Target, a response regulatory domain-containing protein from Actinomycetota: MARDFTQSPVRVVIVDDHRLFVDALALLLGHDERLDVIGTASDGPTAIDLAVDGNAEVAVIDVRMPEVDGIETAKRLKKRSPETSVILVTGLDEPQIAVQAKEAGAVALLKKGALHDQLKEAIIAAASSRQLTKN

Starting nanobody, numbered sequentially rather than by an antibody scheme: QVQLVESGGGLVQPGGSLRLSCAASGIIGSILRAGWYRQAPGKQRELVARSITGLPTKYADSVKGRFTISRDNDKSTVYLQMNSLKPEDTAVYYCNIFARLADDYGYRESWGQGTQVTVSS

A model of the two together, with the target as the first chain:
């Protein structure tokens, strides 16, 4: 049977070093009863611990972060929690980012400008037991 | 870090009432999401009531009309008023809160340690 996300919301972590952006995403996603944001983080190492300890199903990770960037964060998270799906978010249209995102095991790469329209459904798709990221 | 202190549980006769409280410390601003969950022996944890700012409150079907979740944001406290209690309501009740931390750490979900509610038949 298909999961009823309003009864069993998707557990989500948001990672971005920009405070106002993170707060905006927490509010945006927090207004969807299918989603339970369990925390936000401003750096990769903190985000990984949060995701592992909180049993995150989806991590939304900004690509560009100081020190440990989003690609590296995604790689480390997949090692620590292979069942956590990663959605990467970028402000830039760089062809190399798409290749890196796929190699890091991300299930999606979204542009920051498209998040309002696409992020919620991308999270739901990532949490589905019938995820088709390679198809 | 968010710390949650739950209180108000205990033993009550069928038909009775209890009010659970969950006081949070270490947060700033309003609680964005508050919930109560319960777990009876041998069962999985289930949602009892959930309040998200700006959205209608959600209740489990088994408690609708008997339980009411509410919040006091000035005290950073979440309540569950439980009326017309039944033996089937016997469980450990857990508070769950999502709010912004007082430090520069962002938003965090936190769980209480649980409070026992026993409704003796």
């Amino acid at each position: 049977m298909a999961r009823d996300f309003t009864q069993s919301p998707v557990r989500v972590v948001i990672v971005d070093d920009h405070r106002l952006f993170v707060d905006a995403l927490a509010l945006l996603l927090g207004h969807d009863e299918r989603l339970d944001v369990i925390g936000t983080a401003s750096d990769g190492p903190t985000a990984i611990d949060l995701a592992v300890d909180g049993n995150a199903e989806v991590a939304v990770i900004d690509v560009r972060m100081p020190e440990v960037d989003g690609i590296e964060t995604a790689k480390r998270l997949k090692k620590r929690s292979p069942e956590t799906s990663v959605i990467l978010v970028t402000g830039l249209d760089e062809p190399q980012i798409a290749v890196q995102a796929k190699e890091a095991g991300a299930v999606a790469l979204l542009k920051k400008g498209a998040l309002h329209d696409q992020l919620k459904e991308a999270i739901i798709a990532a949490a589905s037991s019938r995820q088709l990221t390679k198809n | 870090q968010v710390q949650l202190v739950e209180s108000g549980g205990g033993l009550v006769q069928p038909g009775g009432s209890l009010r659970l409280s969950c006081a949070a410390s270490g947060i700033i601003g309003s609680i964005l999401r508050a919930g109560w969950y319960r777990q009876a022996p041998g069962k999985q944890r289930e949602l009892v009531a959930r309040s998200i700012t700006g959205l209608p409150t959600k209740y489990a079907d088994s408690v609708k009309g008997r339980f009411t979740i509410s919040r006091d944001n000035d005290k950073s406290t979440v309540y569950l008023q439980m009326n017309s209690l039944k033996p089937e309501d016997t469980a450990v009740y857990y508070c769950n809160i999502f709010a912004r931390l007082a430090d520069d750490y962002g938003y965090r979900e936190s769980w209480g340690q649980g409070t026992q509610v026993t409704v003796s038949s």

The site on the target spans a helical face from Arg19 to His31, the loop residue Glu33 and an extended stretch from Asp36 to Thr40, with Thr6, Arg11 and Leu50 nearby. All structures and outcomes here are computed, and none has been checked by experiment. Every change is made in the nanobody, starting from the best design so far.

## Candidate 1: position 105

Q: Tyr105 in CDR3 only grazes the target's Thr40. What does Y105H do?

A: It is predicted to be neutral, so the starting design stays. Histidine grazes Thr40 too, and neither ring seems to contribute much here.

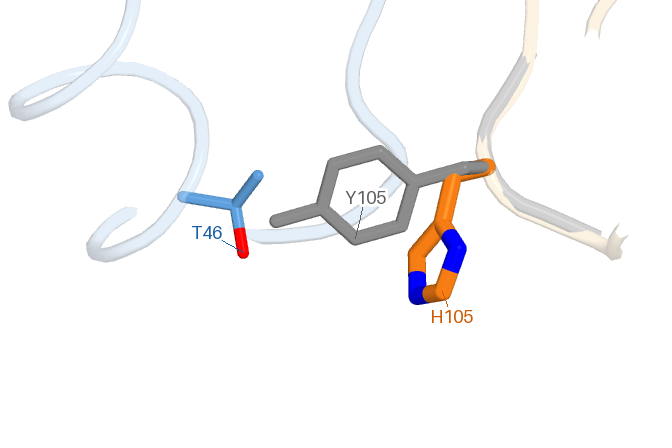
Y105H near the target's Thr46, with the old side chain gray, the new one orange and the target blue. In every panel, a dashed line is a polar contact in that particular model; the description keeps to bonds found in a majority of the models.

## Candidate 2: all three loops

Q: Arg33 in CDR1 forms a salt bridge with the target's Asp36 and hydrogen-bonds to its Val37 backbone. Lys58 in CDR2 bonds to target Thr6, and Phe98 in CDR3 rests on target Val37 and Ile38. How does R33Y/K58N/F98Y fare?

A: It is predicted to be highly damaging, and no reliable complex emerges. Losing the charge pair or bringing a hydroxyl to a nonpolar patch could be responsible, but the changes cannot be separated.

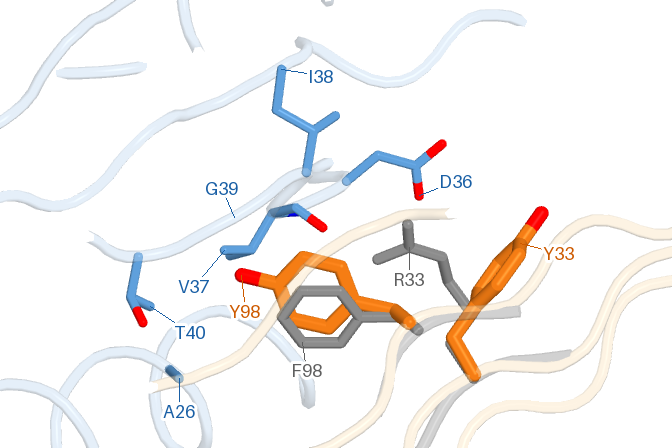
F98Y and R33Y, laid onto the earlier pose, by target Ala26 and Asp36 to Thr40.

## Candidate 3: charged residues

Q: Glu109 in CDR3 pairs with the target's Arg11 and holds its Ile38 by packing and a backbone hydrogen bond. With Arg33 on target Asp36 and Lys58 on target Thr6, what comes of R33N/K58R/E109N?

A: The candidate is far inferior by the score and cannot be placed with confidence. Short, neutral asparagines replace two salt-bridging residues, a plausible cause, though no one change is isolated.

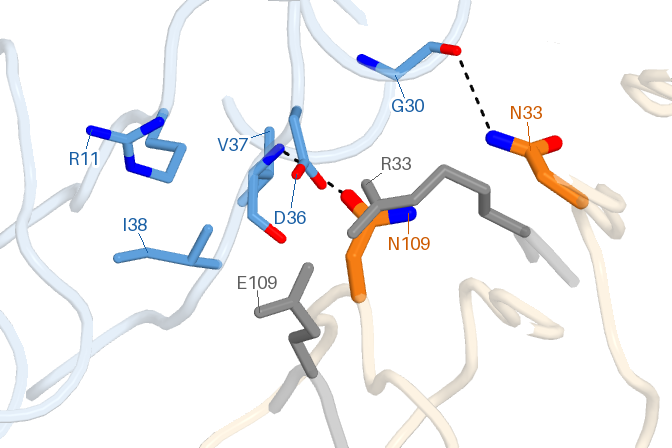
E109N and R33N with target Arg11, Asp36, Val37 and Ile38.

## Candidate 4: position 106

Q: Gly106 in CDR3 lightly brushes the target's Thr40. What happens with G106R?

A: This change is predicted to be strongly deleterious, leaving the binding mode uncertain. The slight original contact does not explain it. Arginine may not fit, or the loop may need backbone angles that glycine adopts most easily.

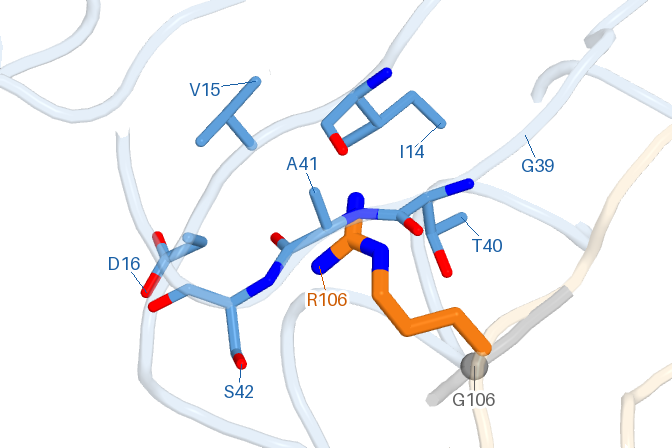
G106R, laid onto the earlier pose, near target Ile14 to Asp16 and Gly39 to Ser42.

## Candidate 5: position 107

Q: Tyr107 in CDR3 lies against the target's Asp23, Ala26 and Thr40, and its backbone hydrogen-bonds to Thr40. What is the effect of Y107D?

A: The change is predicted to be very damaging. The backbone bonds survive, but the ring's packing is gone and a negative charge now sits near target Asp23. Binder Leu32 also leaves target Leu27, while binder Lys58 trades target Thr6 for Glu33. Lost packing and repulsion probably both count.

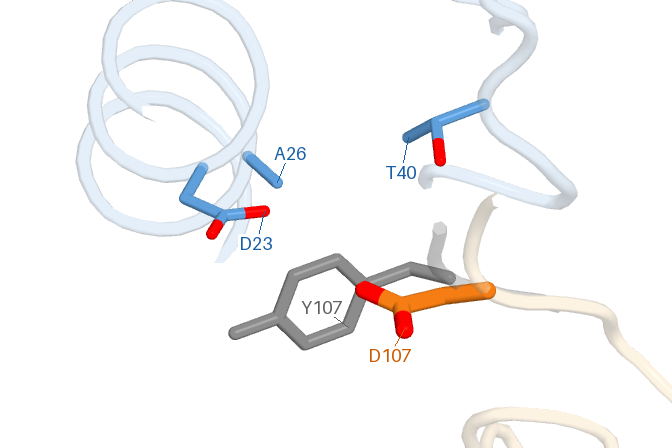
Y107D with target Asp23, Ala26 and Thr40.

## Candidate 6: positions 50, 105 and 107

Q: Arg50 in CDR2 bridges to the target's Asp36 and bonds to its backbone at Glu33 and Leu35. Tyr105 skims target Thr40, and Tyr107 covers target Asp23, Ala26 and Thr40. How does R50W/Y105T/Y107W compare?

A: By the score it is far inferior, with no dependable pose. Tryptophan cannot supply arginine's charge, and a larger ring at 107 may crowd the target's helix. Either might contribute.

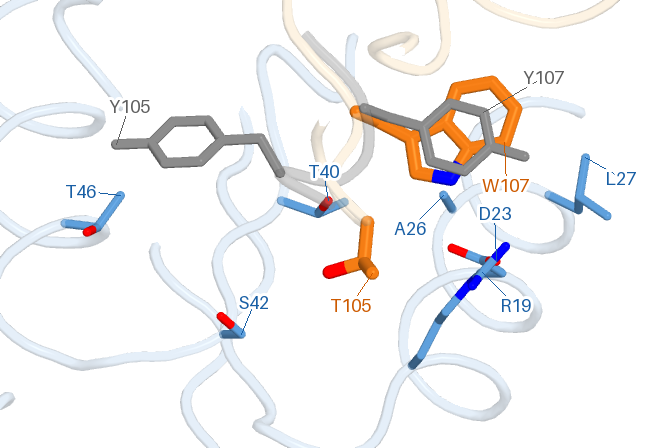
Y107W and Y105T, laid onto the earlier pose, near target Arg19, Asp23, Ala26, Leu27 and Thr40.

## Candidate 7: positions 53, 58 and 104

Q: Thr53 in CDR2 bonds through its backbone to the target's His31, Lys58 bonds to target Thr6, and Asp104 in CDR3 just reaches target Arg19. What does T53V/K58R/D104E bring?

A: It is predicted to be beneficial, and all three changes are carried forward. Val53 keeps the backbone bond, Arg58 forms a salt bridge with target Glu33, and Glu104 makes no lasting contact. Binder Tyr105 now packs against target Arg19, binder Arg100 no longer sits near that like charge, and binder Arg50 gains a bond to the target's Thr6 backbone. Better charge matching may explain the gain, but the credit belongs to the set.

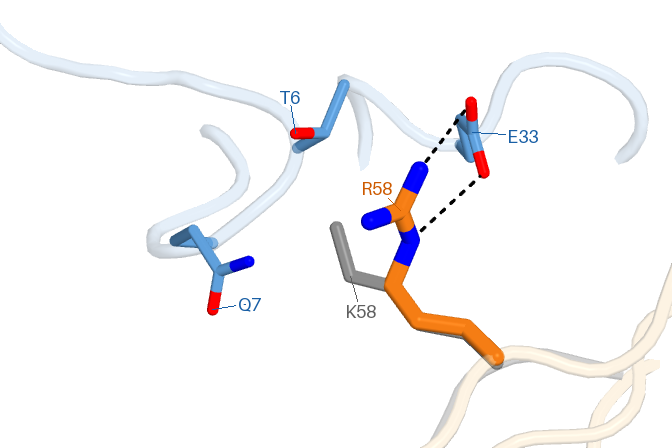
K58R with target Thr6, Gln7 and Glu33.

## Candidate 8: position 98

Q: Phe98 sits on the target's Val37 and Ile38. What follows from F98M?

A: A large loss: the change is predicted to be deleterious, and no trustworthy complex forms. Methionine is also hydrophobic, so this patch probably needs the shape of phenylalanine's flat, rigid ring.

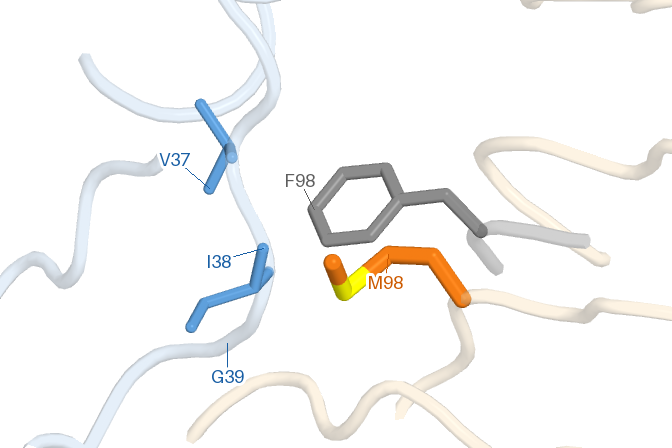
F98M with target Val37, Ile38 and Gly39.

## Candidate 9: positions 33, 105 and 108

Q: Arg33 pairs with the target's Asp36, Tyr105 leans on target Arg19, and Arg108 in CDR3 lies on target Leu50. How does R33N/Y105R/R108E do?

A: It is predicted to be severely damaging, and its placement is unresolved. It removes a salt bridge, puts a positive charge near target Arg19 and reverses the charge at 108, any of which could matter.

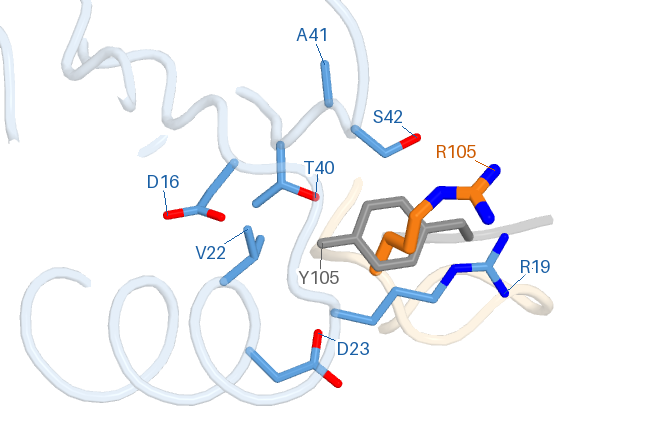
Y105R, laid onto the earlier pose, near target Asp16, Arg19, Asp23 and Thr40.

## Candidate 10: position 32

Q: Leu32 in CDR1 touches the target's Leu27. What does L32F do?

A: It is predicted to be advantageous and joins the best design so far. Phe32 spreads across target Leu27, Gly30 and His31, likely filling the room left by glycine's lack of a side chain. Binder Tyr107 shifts from target Ala26 to Leu27. Binder Arg50 loses its bond to target Thr6, and binder Ile52 its packing on target Glu33, costs the wider contact apparently outweighs.

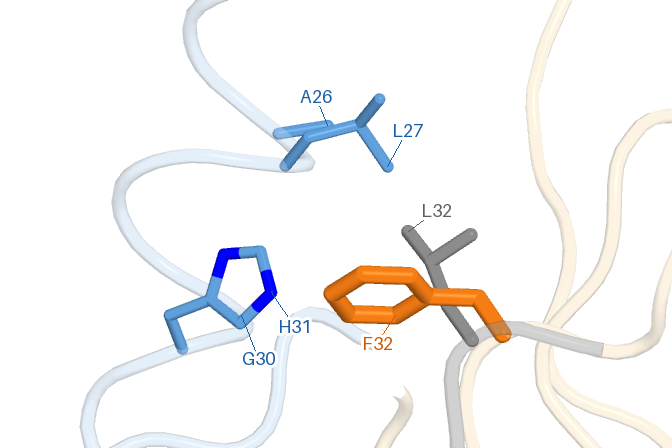
L32F with target Ala26, Leu27, Gly30 and His31.

## Candidate 11: positions 50, 98 and 108

Q: Arg50 pairs with the target's Asp36, Phe98 covers target Val37 and Ile38, and Arg108 touches target Leu50 while bonding to the Thr40 backbone. What about R50W/F98I/R108F?

A: The result is far inferior by the score, without a convincing pose. Both arginines' polar contacts are given up along with the ring at 98, so the cause may be shared.

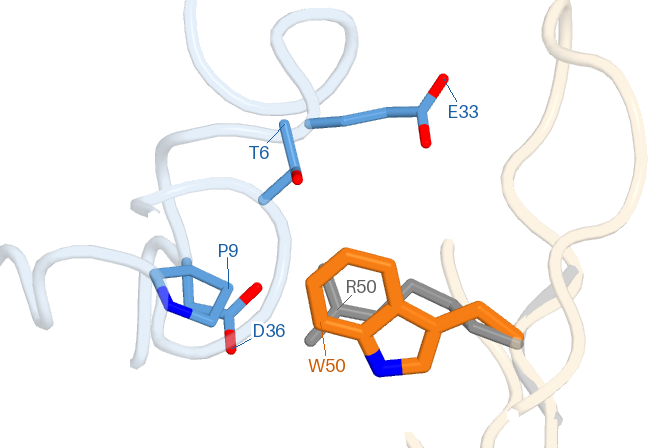
R50W, laid onto the earlier pose, with target Thr6, Pro9, Glu33 and Asp36.

## Candidate 12: position 109

Q: Glu109 bridges to the target's Arg11 and holds its Ile38, close to the like-charged Asp36. How does E109D fare?

A: It is predicted to be strongly deleterious, and the complex becomes uncertain. The charge is unchanged, which suggests that length matters: one carbon shorter, aspartate may be unable to reach Arg11 while lying along Ile38.

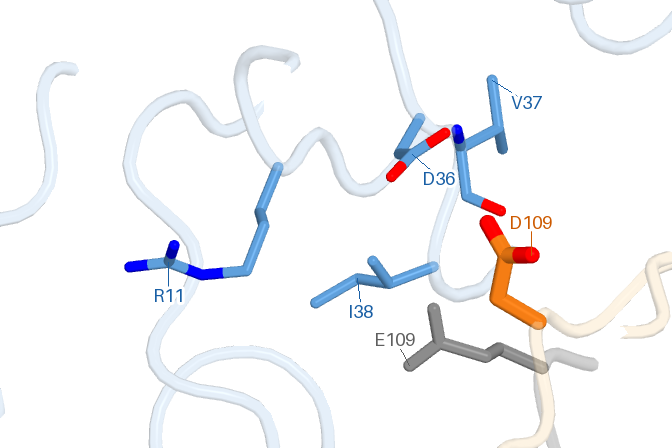
E109D with target Arg11, Asp36, Val37 and Ile38.

## Candidate 13: position 32

Q: Phe32 covers the target's Leu27, Gly30 and His31. What is the effect of F32H?

A: This change is predicted to be highly damaging, with no reliable placement. Leucine and phenylalanine both support a modelled interface here, so histidine's polarity is a likelier problem than its ring shape.

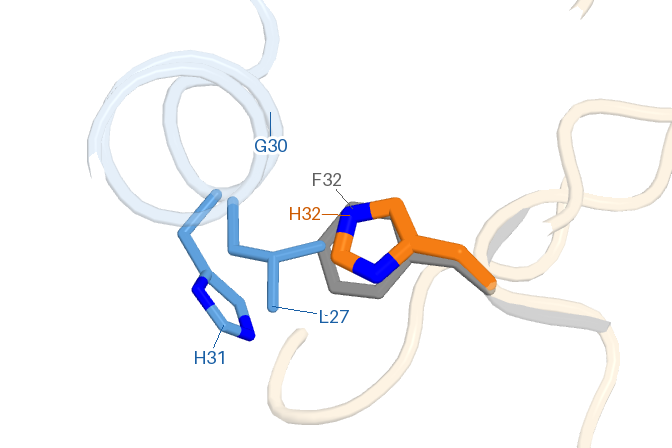
F32H, laid onto the earlier pose, with target Leu27, Gly30 and His31.

## Candidate 14: within CDR3

Q: Arg100 forms a salt bridge with the target's Asp23, Tyr105 rests on target Arg19, and Arg108 contacts target Thr40 and Leu50. What comes of R100L/Y105F/R108K?

A: By the score, the candidate is far inferior. Phe105 keeps the contact with Arg19, but Leu100 scarcely meets Asp23, and Lys108 only skims target Ile38, Gly39 and Leu50. Binder Glu109 sits less close to target Asp36, evidently too little to compensate. The lost arginine contacts are the likely cause, though neither is tested alone.

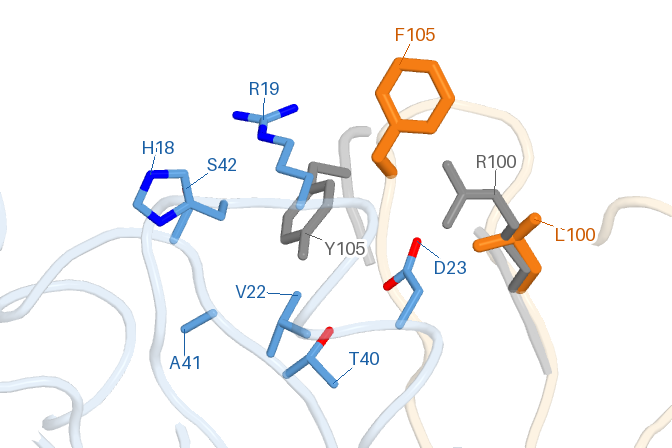
Y105F and R100L with target Arg19, Val22, Asp23 and Thr40.

## Candidate 15: positions 55, 98 and 107

Q: Leu55 in CDR2 lies on the target's His31 and Glu33, Phe98 on target Val37 and Ile38, and Tyr107 on target Asp23 and Leu27. How does L55K/F98V/Y107H compare?

A: It is predicted to be very deleterious, and no clear pose is found. Three packing residues become smaller or more polar at once, which probably erodes the fit.

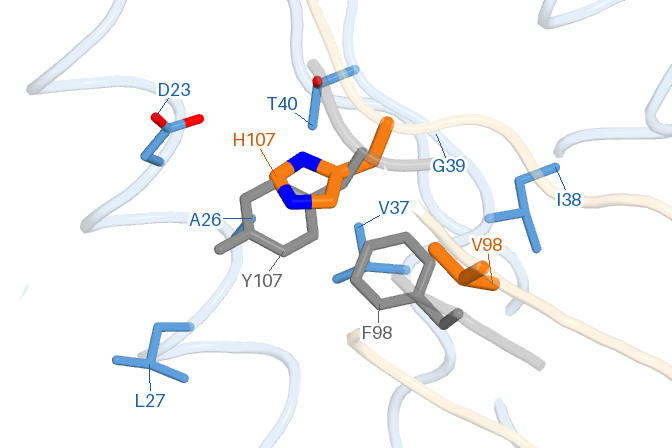
Y107H and F98V with target Asp23, Leu27, Val37 and Ile38.

## Candidate 16: positions 32, 33 and 98

Q: Phe32 spans the target's Leu27, Gly30 and His31, Arg33 pairs with target Asp36, and Phe98 meets target Val37 and Ile38. What happens with F32V/R33Q/F98W?

A: The set is predicted to be severely damaging, leaving the complex in doubt. Valine may be too small, glutamine lacks the charge and tryptophan may be too bulky, but their effects cannot be told apart.

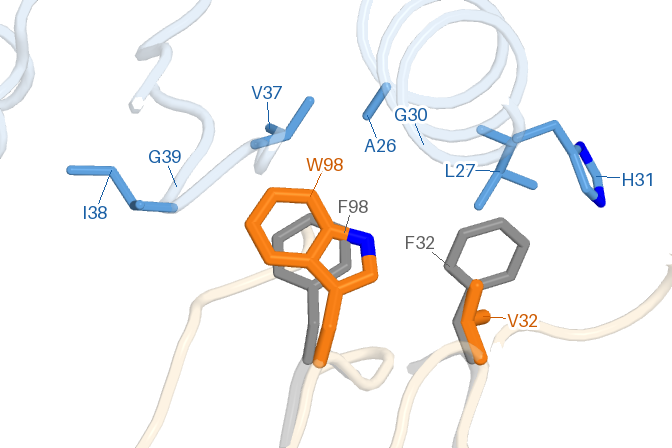
F98W and F32V, laid onto the earlier pose, with target Leu27, Gly30, His31, Val37 and Ile38.

## Candidate 17: position 52

Q: Ile52 in CDR2 makes only glancing contact with the target's Gly30, His31 and Glu33. What does I52T do?

A: It is predicted to be tolerated but brings no gain, so it is not kept. Thr52 grazes only Gly30. Binder Tyr105 gains a hydrogen bond to target Asp23 while binder Leu55 loses its packing on target Glu33, perhaps an even trade.

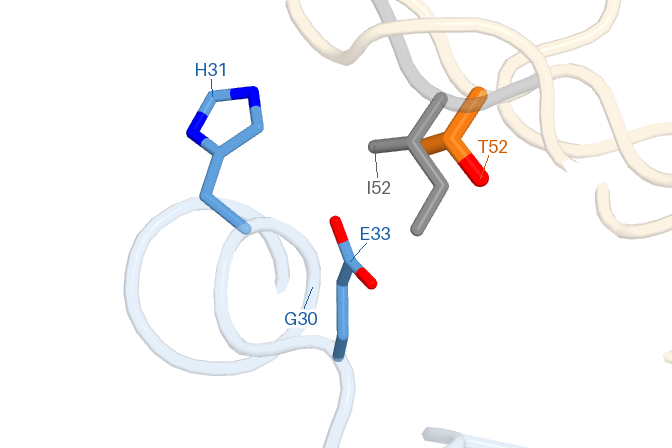
I52T with target Gly30, His31 and Glu33.

## The overall best

Candidate 10, carrying L32F/T53V/K58R/D104E, is far superior to the start by the score and has a confidently predicted interface.

Its sequence: QVQLVESGGGLVQPGGSLRLSCAASGIIGSIFRAGWYRQAPGKQRELVARSIVGLPTRYADSVKGRFTISRDNDKSTVYLQMNSLKPEDTAVYYCNIFARLADEYGYRESWGQGTQVTVSS

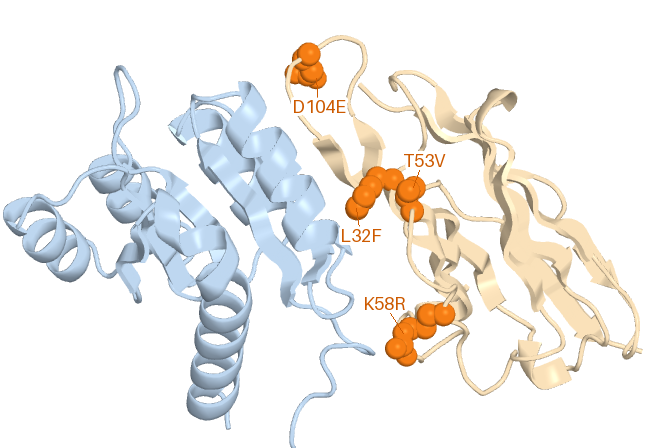
The final complex, with the target pale blue, the nanobody pale orange and the changed side chains as orange spheres.

## What the target wants

The predictions favor three well-fitted rings on the binder: Phe32 over the target's Leu27, Gly30 and His31, Phe98 on its Val37 and Ile38, and Tyr107 against its Asp23 and Leu27. Binder Glu109 should keep its length and charge for target Arg11, and position 106 is best left as glycine. Single changes support each of these choices.

The modelled interface also matches the target's acids with binder arginines: Arg33 and Arg50 for Asp36, Arg58 for Glu33 and Arg100 for Asp23. Binder Arg108 adds a bond to the target's Thr40 backbone. These positions change only in combinations, so their individual worth is less certain. Binder positions 52 and 105 each tolerate a substitution where contact is slight.

The predictions argue against a polar residue at 32, an acid at 107, bulk at 106 and stripping away the arginines. Even conservative swaps, such as methionine at 98 or aspartate at 109, are best avoided.